# Tuning a minibinder against a Bacteroidota PD-(D/E)XK endonuclease-like protein

The target is a PD-(D/E)XK endonuclease-like domain-containing protein from Bacteroidota.

Target sequence: MDHPSWIFSKTSYMRGRQCLKMLYLFHHKRELIPTLPKKQDAVLKKGFGFEKQVQKNLFPKGFNMRSLLGNAYSEYHPHTQRILAAEKQVTLFEAGIISQQVLVLVDVLRQNEDGTLDIFEIKNSFHLKSNFLWDAGLQYFVCKSYLGPKLNGFNLVLKGHNQPFKVIDITPQLEKRLAEVQQDLELLASVIKEDKEPDVAMGKHCSVPYSCGFIGYCKGLKTKK

Starting binder: ENTEIIFKLDKEEQDQALKFLLRIARKEGGDEEEIKEKFKKLLKLYDNGEHEKAIKEFKELLK

The two are predicted to dock like this:
């Protein structure tokens, strides 16, 4: 059975939104990519704690696709599809969907007995942030493209102040973003296909929302002039 | 691509993964007993130190 291919992940989409040059360099000049520091690893581990807490308390019968598939990312979509076909009712963690040449691993995909599906994205944050909506917007675009009318809704799970979790239906906010997500993907695809490094000046986007791993490279270009 | 995680899970998690493999097999007309026996064999291979062989054969089992 042939597996669908993809050229984008959530990470590469977010890179492109932050800086077109960053996306180009990550795709074409991977040798420049720095090793993750230990401090950044600690932050990732904290996020896993909250995510596991949500899984245990809100989705106790869920099955983590990573337990079966590990880093075999090409297998996530086919096996997600096969499990959804085999079960009337199931909850999957890190469920894979490939559509529009994008692979997404959704935090929680719940198939209801009536065949509809709900998505839950887990963020270790008390507050909804703009970048969460673009991250989720990509996932919604991809999942809606594949699932069609079966996709009932897209939710965020955040930290609550007076309760452990806060669940917010953000489907209306994501619907408003679908056209821009599509336009983004067309632009980013053209950047990747062209063998020309984008001419993007350094600025605030080099550190916001996240630190760019190519700052040293870009500074070197300035000093060579 | 790497499927080694399955061998490092506890028994309960491995059993849950096997259950989904068997449910897929039932839906698709596969041999559930064959899959169960292969999975158990692979767990023993990994525990006996034949890690690369177990990982490779598990990839074949996923097909």
């Amino acid at each position: 059975m042939d597996h669908p291919s993809w050229i984008f992940s959530k990470t590469s989409y977010m890179r492109g939104r932050q800086c077109l040059k960053m996306l180009y360099l990550f795709h074409h000049k991977r040798e420049l990519i720095p090793t993750l520091p230990k401090k950044q690893d600690a932050v990732l581990k904290k996020g896993f704690g909250f995510e596991k807490q949500v899984q245990k308390n809100l989705f106790p019968k869920g099955f983590n696709m990573r337990s079966l598939l590990g880093n075999a990312y090409s297998e996530y979509h086919p096996h997600t599809q096969r499990i959804l076909a085999a079960e009337k009712q199931v909850t999957l963690f890190e469920a894979g969907i490939i559509s529009q040449q994008v692979l997404v691993l959704v935090d929680v995909l719940r198939q209801n007995e009536d065949g509809t599906l709900d998505i839950f994205e887990i963020k270790n944050s008390f507050h909804l942030k703009s970048n969460f909506l673009w991250d989720a917007g990509l996932q919604y675009f991809v999942c809606k493209s594949y699932l069609g009318p079966k996709l009932n809704g897209f939710n965020l799970v955040l930290k609550g102040h007076n309760q452990p979790f806060k669940v917010i239906d953000i489907t209306p906010q994501l619907e408003k973003r679908l056209a821009e997500v599509q336009q983004d993907l067309e632009l980013l695809a053209s950047v990747i296909k062209e063998d020309k490094e984008p001419d993007v000046a350094m600025g605030k986007h080099c550190s916001v929302p996240y630190s760019c791993g190519f700052i040293g490279y870009c500074k070197g270009l300035k000093t060579k002039k | 691509e790497n499927t080694e995680i399955i061998f490092k899970l506890d028994k309960e998690e491995q059993d849950q993964a096997l259950k989904f493999l068997l449910r897929i097999a039932r839906k698709e007309g596969g041999d559930e007993e064959e899959i169960k026996e292969k999975f158990k064999k692979l767990l023993k291979l990994y525990d006996n130190g034949e890690h690369e062989k177990a990982i490779k054969e598990f990839k074949e089992l996923l097909k």

All structures and outcomes here come from computation, not from experiment.

## Trial 1: glutamate 1 to tryptophan

With the starting binder as the reference, what does an aromatic first residue do?

Prediction: The mutation is strongly deleterious. Glu1 touches the target's Ala72 and hydrogen-bonds to Ser74, including its backbone. Trp1 rests against Asn71 and Ala72 but loses those bonds, which its bulk apparently cannot replace.

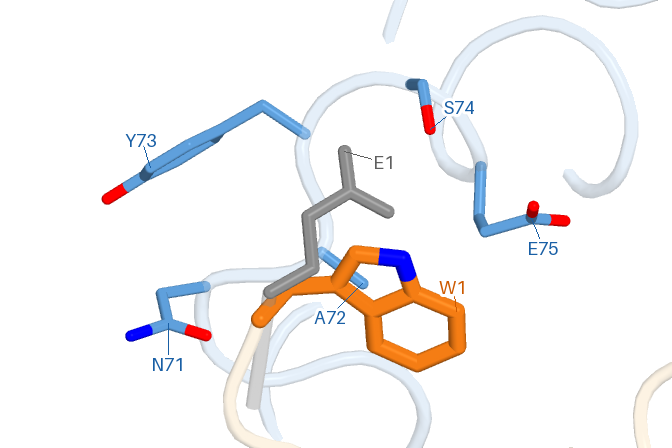
Glutamate 1 to tryptophan beside target Asn71, Ala72 and Ser74, with the old side chain gray, the new one orange and target residues blue. Throughout, dashed lines are the polar contacts of just the one model drawn; a bond that most other predictions lack is treated as absent in the text.

## Trial 2: glutamine 16 to leucine, alanine 17 to tyrosine, lysine 27 to isoleucine, glutamate 28 to glutamine

How does a more hydrophobic second helix fare?

Prediction: It is expected to bind worse, and in a different pose. Tyr17 keeps the target's Phe63 and adds Ser67, but Leu16 leaves Phe63, Ile27 trades Ala85 and Ala86 for Leu44, and Gln28 loses the salt bridge to Arg82. No single mutation can be blamed.

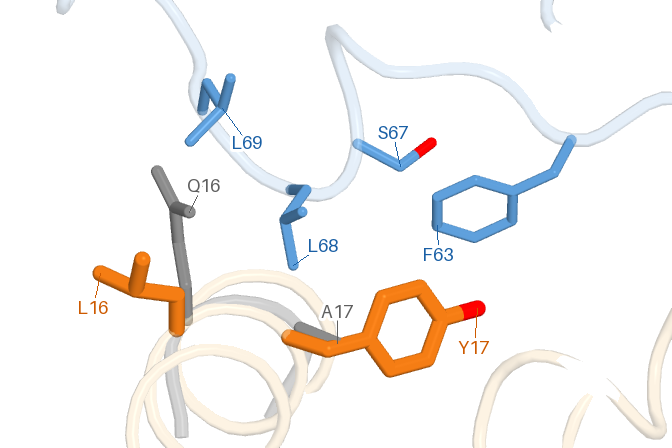
Glutamine 16 to leucine and alanine 17 to tyrosine, overlaid near target Phe63, Ser67 and Leu68.

## Trial 3: isoleucine 24 to arginine

Can this helix position take a positive charge?

Prediction: Arginine is highly damaging, leaving no reliable placement for the binder. Ile24 lies against the target's Arg82 and Ile83, so the mutation probably removes a hydrophobic fit while bringing like charges together.

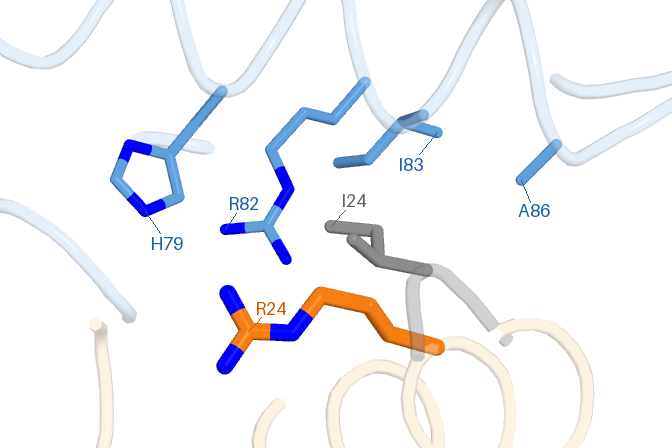
Isoleucine 24 to arginine near target Arg82 and Ile83.

## Trial 4: isoleucine 5 to glutamate

Does an acid suit a position near the target's Arg66?

Prediction: The change is harmful. Ile5 sits against the target's Arg66 and Gly70, whereas Glu5 only grazes them and Ser67. It seems to give up nonpolar contact without earning a salt bridge.

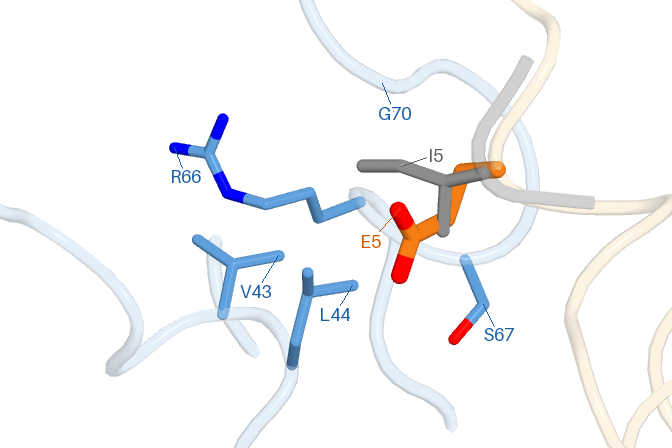
Isoleucine 5 to glutamate near target Arg66, Ser67 and Gly70.

## Trial 5: asparagine 2 to glutamine, phenylalanine 20 to valine, leucine 21 to aspartate, phenylalanine 58 to methionine

What follows from trimming aromatic rings and adding an acid?

Prediction: The set greatly destabilizes the complex, and the binding mode becomes uncertain. In the reference, Phe20 contacts the target's Phe63, Ile83, Glu87 and Val90, while Leu21 meets Leu68. Shrinking one and charging the other plausibly spoils this largely hydrophobic patch, though neither is tested alone.

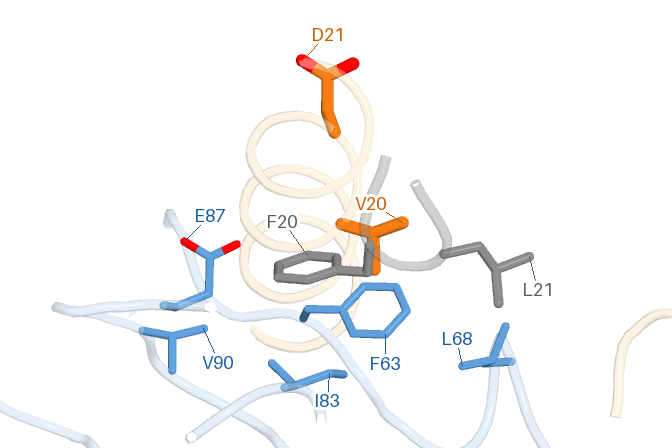
Phenylalanine 20 to valine and leucine 21 to aspartate, overlaid near target Phe63, Leu68 and Ile83.

## Trial 6: glutamate 1 to asparagine, asparagine 2 to proline, alanine 17 to valine, phenylalanine 20 to tyrosine

What happens when the N-terminus and second helix change together?

Prediction: Together, the mutations are deleterious. Pro2 and Val17 add contact with the target's Ala72 and Ser67, respectively, but Asn1 loses the Ser74 bonds and Tyr20 retains only Phe63. The binder's Leu21 also leaves target Leu68, and its Leu62 loses a backbone bond to target His79.

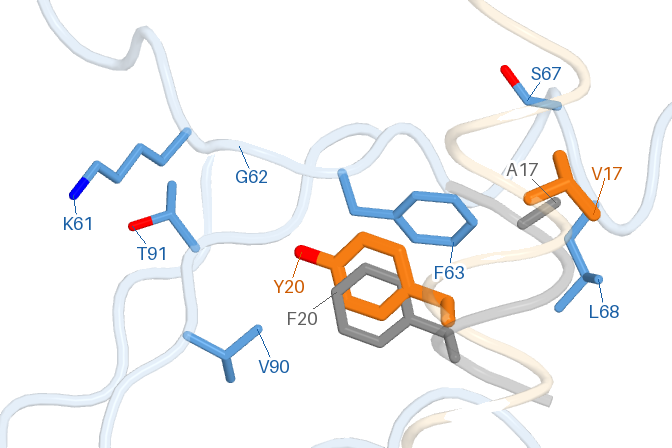
Phenylalanine 20 to tyrosine and alanine 17 to valine near target Phe63, Ser67 and Val90.

## Trial 7: lysine 63 to glutamine

Does the last residue's charge matter?

Prediction: The swap is neutral, and the reference keeps lysine. Lys63 only brushes the target's Arg82, and Gln63 is similarly distant from Arg82 and Met1, suggesting that this side chain contributes little.

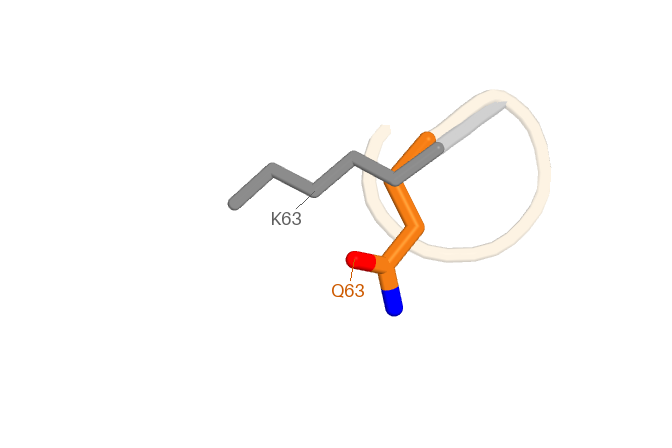
Lysine 63 to glutamine, with no target residue near enough to draw.

## Trial 8: glutamate 1 to leucine, leucine 21 to asparagine, arginine 23 to threonine, phenylalanine 58 to methionine

Can polar and nonpolar groups be redistributed this way?

Prediction: This variant should bind much worse, and it has no dependable pose. The mutations remove side chains that bond to the target's Ser74, cover Leu68 and form a salt bridge with Glu87. Any of these losses could contribute.

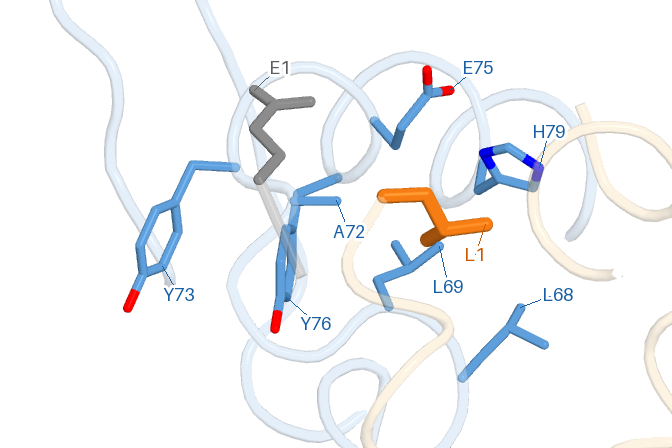
Glutamate 1 to leucine, overlaid near target Ala72, Tyr73 and Glu75.

## Trial 9: phenylalanine 20 to tyrosine

What does the added hydroxyl do alone?

Prediction: It is beneficial, and Tyr20 enters the reference. The ring keeps its contacts with the target's Phe63, Ile83, Glu87 and Val90, while the binder's Gln16 gains a hydrogen bond to the backbone of target Gly62. A subtle adjustment in seating may explain the gain. The setback in trial 6 therefore seems to depend on the accompanying mutations.

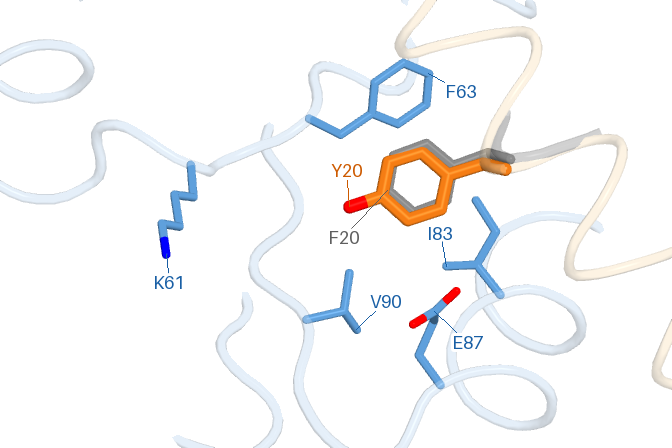
Phenylalanine 20 to tyrosine among target Phe63, Ile83, Glu87 and Val90.

## Trial 10: asparagine 2 to proline

How does a more rigid N-terminus fare?

Prediction: Proline destabilizes the complex. Asn2 makes a backbone hydrogen bond with the target's Asn71, while Pro2 merely skims that loop, and the binder's Ile5 loses target Ser67. Pro2 kept the bond in trial 6, so a shifted terminus is a likelier cause than an inability to form it.

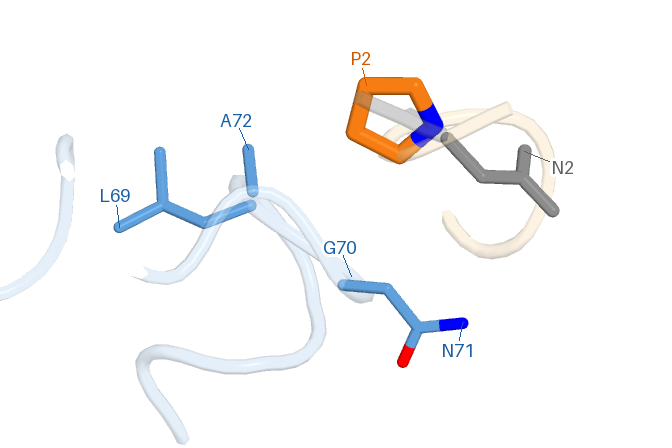
Asparagine 2 to proline near target Gly70, Asn71 and Ala72.

## Trial 11: isoleucine 5 to leucine, leucine 21 to lysine, lysine 27 to glutamate, phenylalanine 58 to methionine

Will the interface accept a new lysine and a charge reversal?

Prediction: The combination is severely damaging, with no trustworthy docking arrangement. Lys21 would put a charge where leucine meets the target's Leu68, a plausible cause. However, Met58 accompanies every polar replacement at position 21, so their effects cannot be separated.

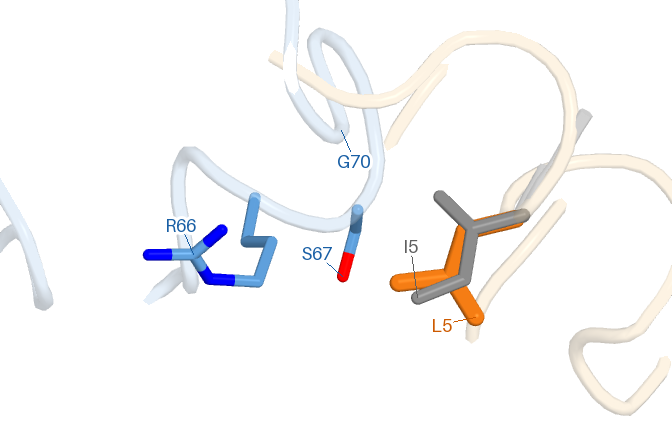
Isoleucine 5 to leucine, overlaid near target Arg66, Ser67 and Gly70.

## Trial 12: isoleucine 5 to glutamate

Does this mutation behave differently with Tyr20 present?

Prediction: It is harmful again. Position 5 trades the target's Ser67 for Gly70, and the binder's Gln16 loses its bond to target Gly62. New contact between binder Leu62 and target His79 apparently does not compensate.

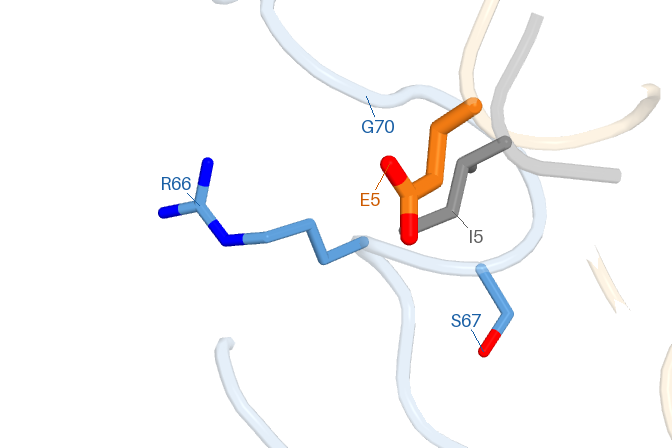
Isoleucine 5 to glutamate beside target Arg66, Ser67 and Gly70.

## Trial 13: asparagine 2 to tyrosine, glutamine 16 to tyrosine, lysine 27 to isoleucine, leucine 62 to histidine

Is there room for several new rings?

Prediction: The variant is expected to bind far worse, its position left unresolved. Tyr16 replaces the amide that bonds to the target's Gly62, and His62 replaces a leucine lying against Leu68. Crowding or lost complementarity may be responsible.

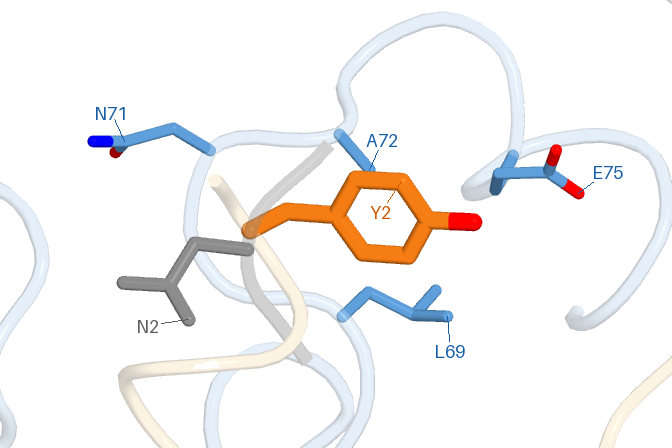
Asparagine 2 to tyrosine near target Leu69, Asn71 and Ala72.

## Trial 14: lysine 27 to asparagine

What does a shorter, uncharged side chain do here?

Prediction: It is advantageous, and Asn27 joins Tyr20 in the reference. Lys27 touches the target's Ala85 and Ala86, while Asn27 touches only Ala86. The contacts do not explain the gain, although removing a positive charge from a helix facing target Arg82 might help.

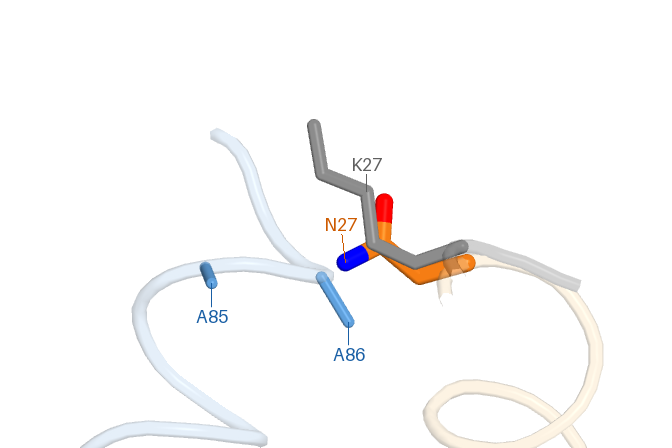
Lysine 27 to asparagine beside target Ala85 and Ala86.

## Trial 15: asparagine 2 to glutamate, alanine 17 to arginine, isoleucine 24 to leucine, glutamate 28 to tyrosine

How does the interface respond to new charges and shapes?

Prediction: These mutations are strongly deleterious, and no clear binding mode emerges. Arg17 puts a long, charged chain where alanine fits against the target's Phe63 and Leu68, and Tyr28 cannot keep the Arg82 salt bridge. Both are plausible, unproven causes.

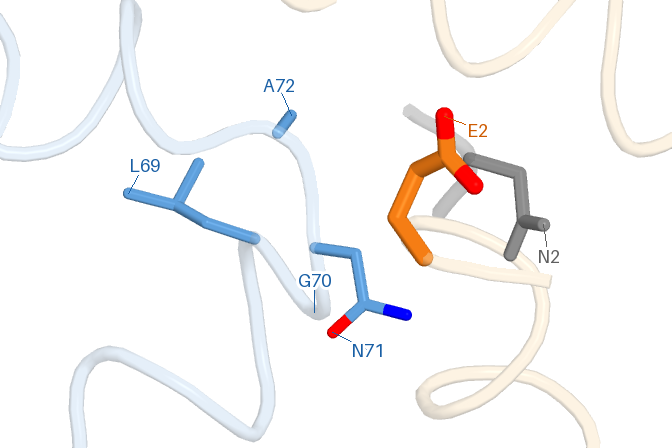
Asparagine 2 to glutamate, overlaid near target Gly70, Asn71 and Ala72.

## Trial 16: asparagine 2 to proline, isoleucine 5 to glutamate, glycine 30 to lysine, phenylalanine 58 to tyrosine

What happens when two familiar mutations meet two new ones?

Prediction: The set stabilizes the complex and becomes the reference. Where Phe58 simply touched the target's Leu68, Tyr58 hydrogen-bonds to its backbone, and the binder's Lys63 gains a backbone bond to target Arg82. These gains may outweigh several apparent costs. Pro2 loses the target's Asn71, Glu5 exchanges Val43, Leu44, Arg66 and Ser67 for Gly70, Gln16 loses its Gly62 bond, and Lys30 brings a like charge near Arg82. Pro2 and Glu5 were each harmful alone, but no mutation here can be credited individually.

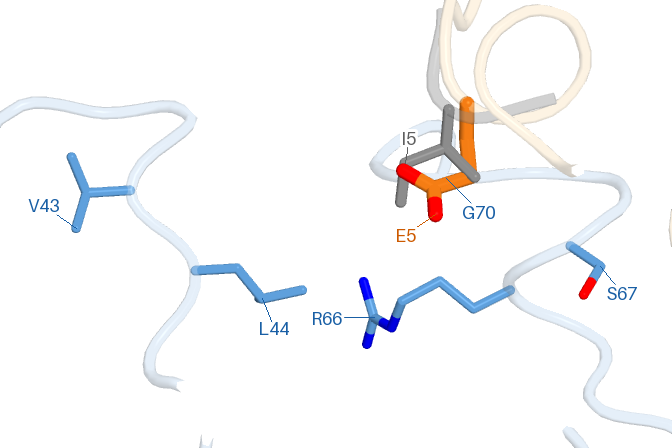
Isoleucine 5 to glutamate near target Val43, Leu44, Arg66, Ser67 and Gly70.

## The resulting design

The best design combines the mutations of trials 9, 14 and 16. It is predicted to bind far better than the starting binder, with a confidently modelled interface.

Final binder: EPTEEIFKLDKEEQDQALKYLLRIARNEGKDEEEIKEKFKKLLKLYDNGEHEKAIKEYKELLK

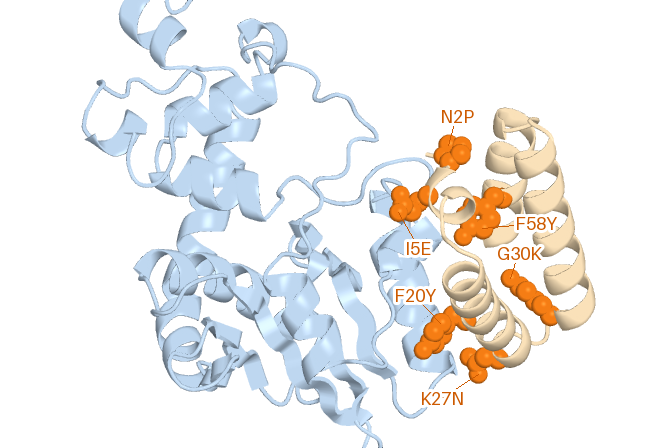
The whole final complex, with the target pale blue, the binder pale orange and side chains that differ from the start as orange spheres.

## What this target wants

The predictions favor a binder helix covering the target's Phe63, Leu68, Ile83 and Val90. Binder position 20 suits an aromatic ring, preferably tyrosine, flanked by a small Ala17 and nonpolar Leu21 and Ile24. Around this core, the binder's Arg23 and Glu28 pair with the target's Glu87 and Arg82, and position 27 prefers asparagine to lysine.

Near its C-terminus, the best binder uses Tyr58 to reach the backbone of target Leu68, and the backbones of Leu62 and Lys63 to hold target Arg82. Leu62 also bonds to target His79.

The predictions argue against arginine at binder position 24 and tryptophan at position 1 and, less directly, against polar residues at 21 or breaking the salt bridges. Pro2 and Glu5 are unfavorable as single mutations and appear in an improved design only together with Lys30 and Tyr58.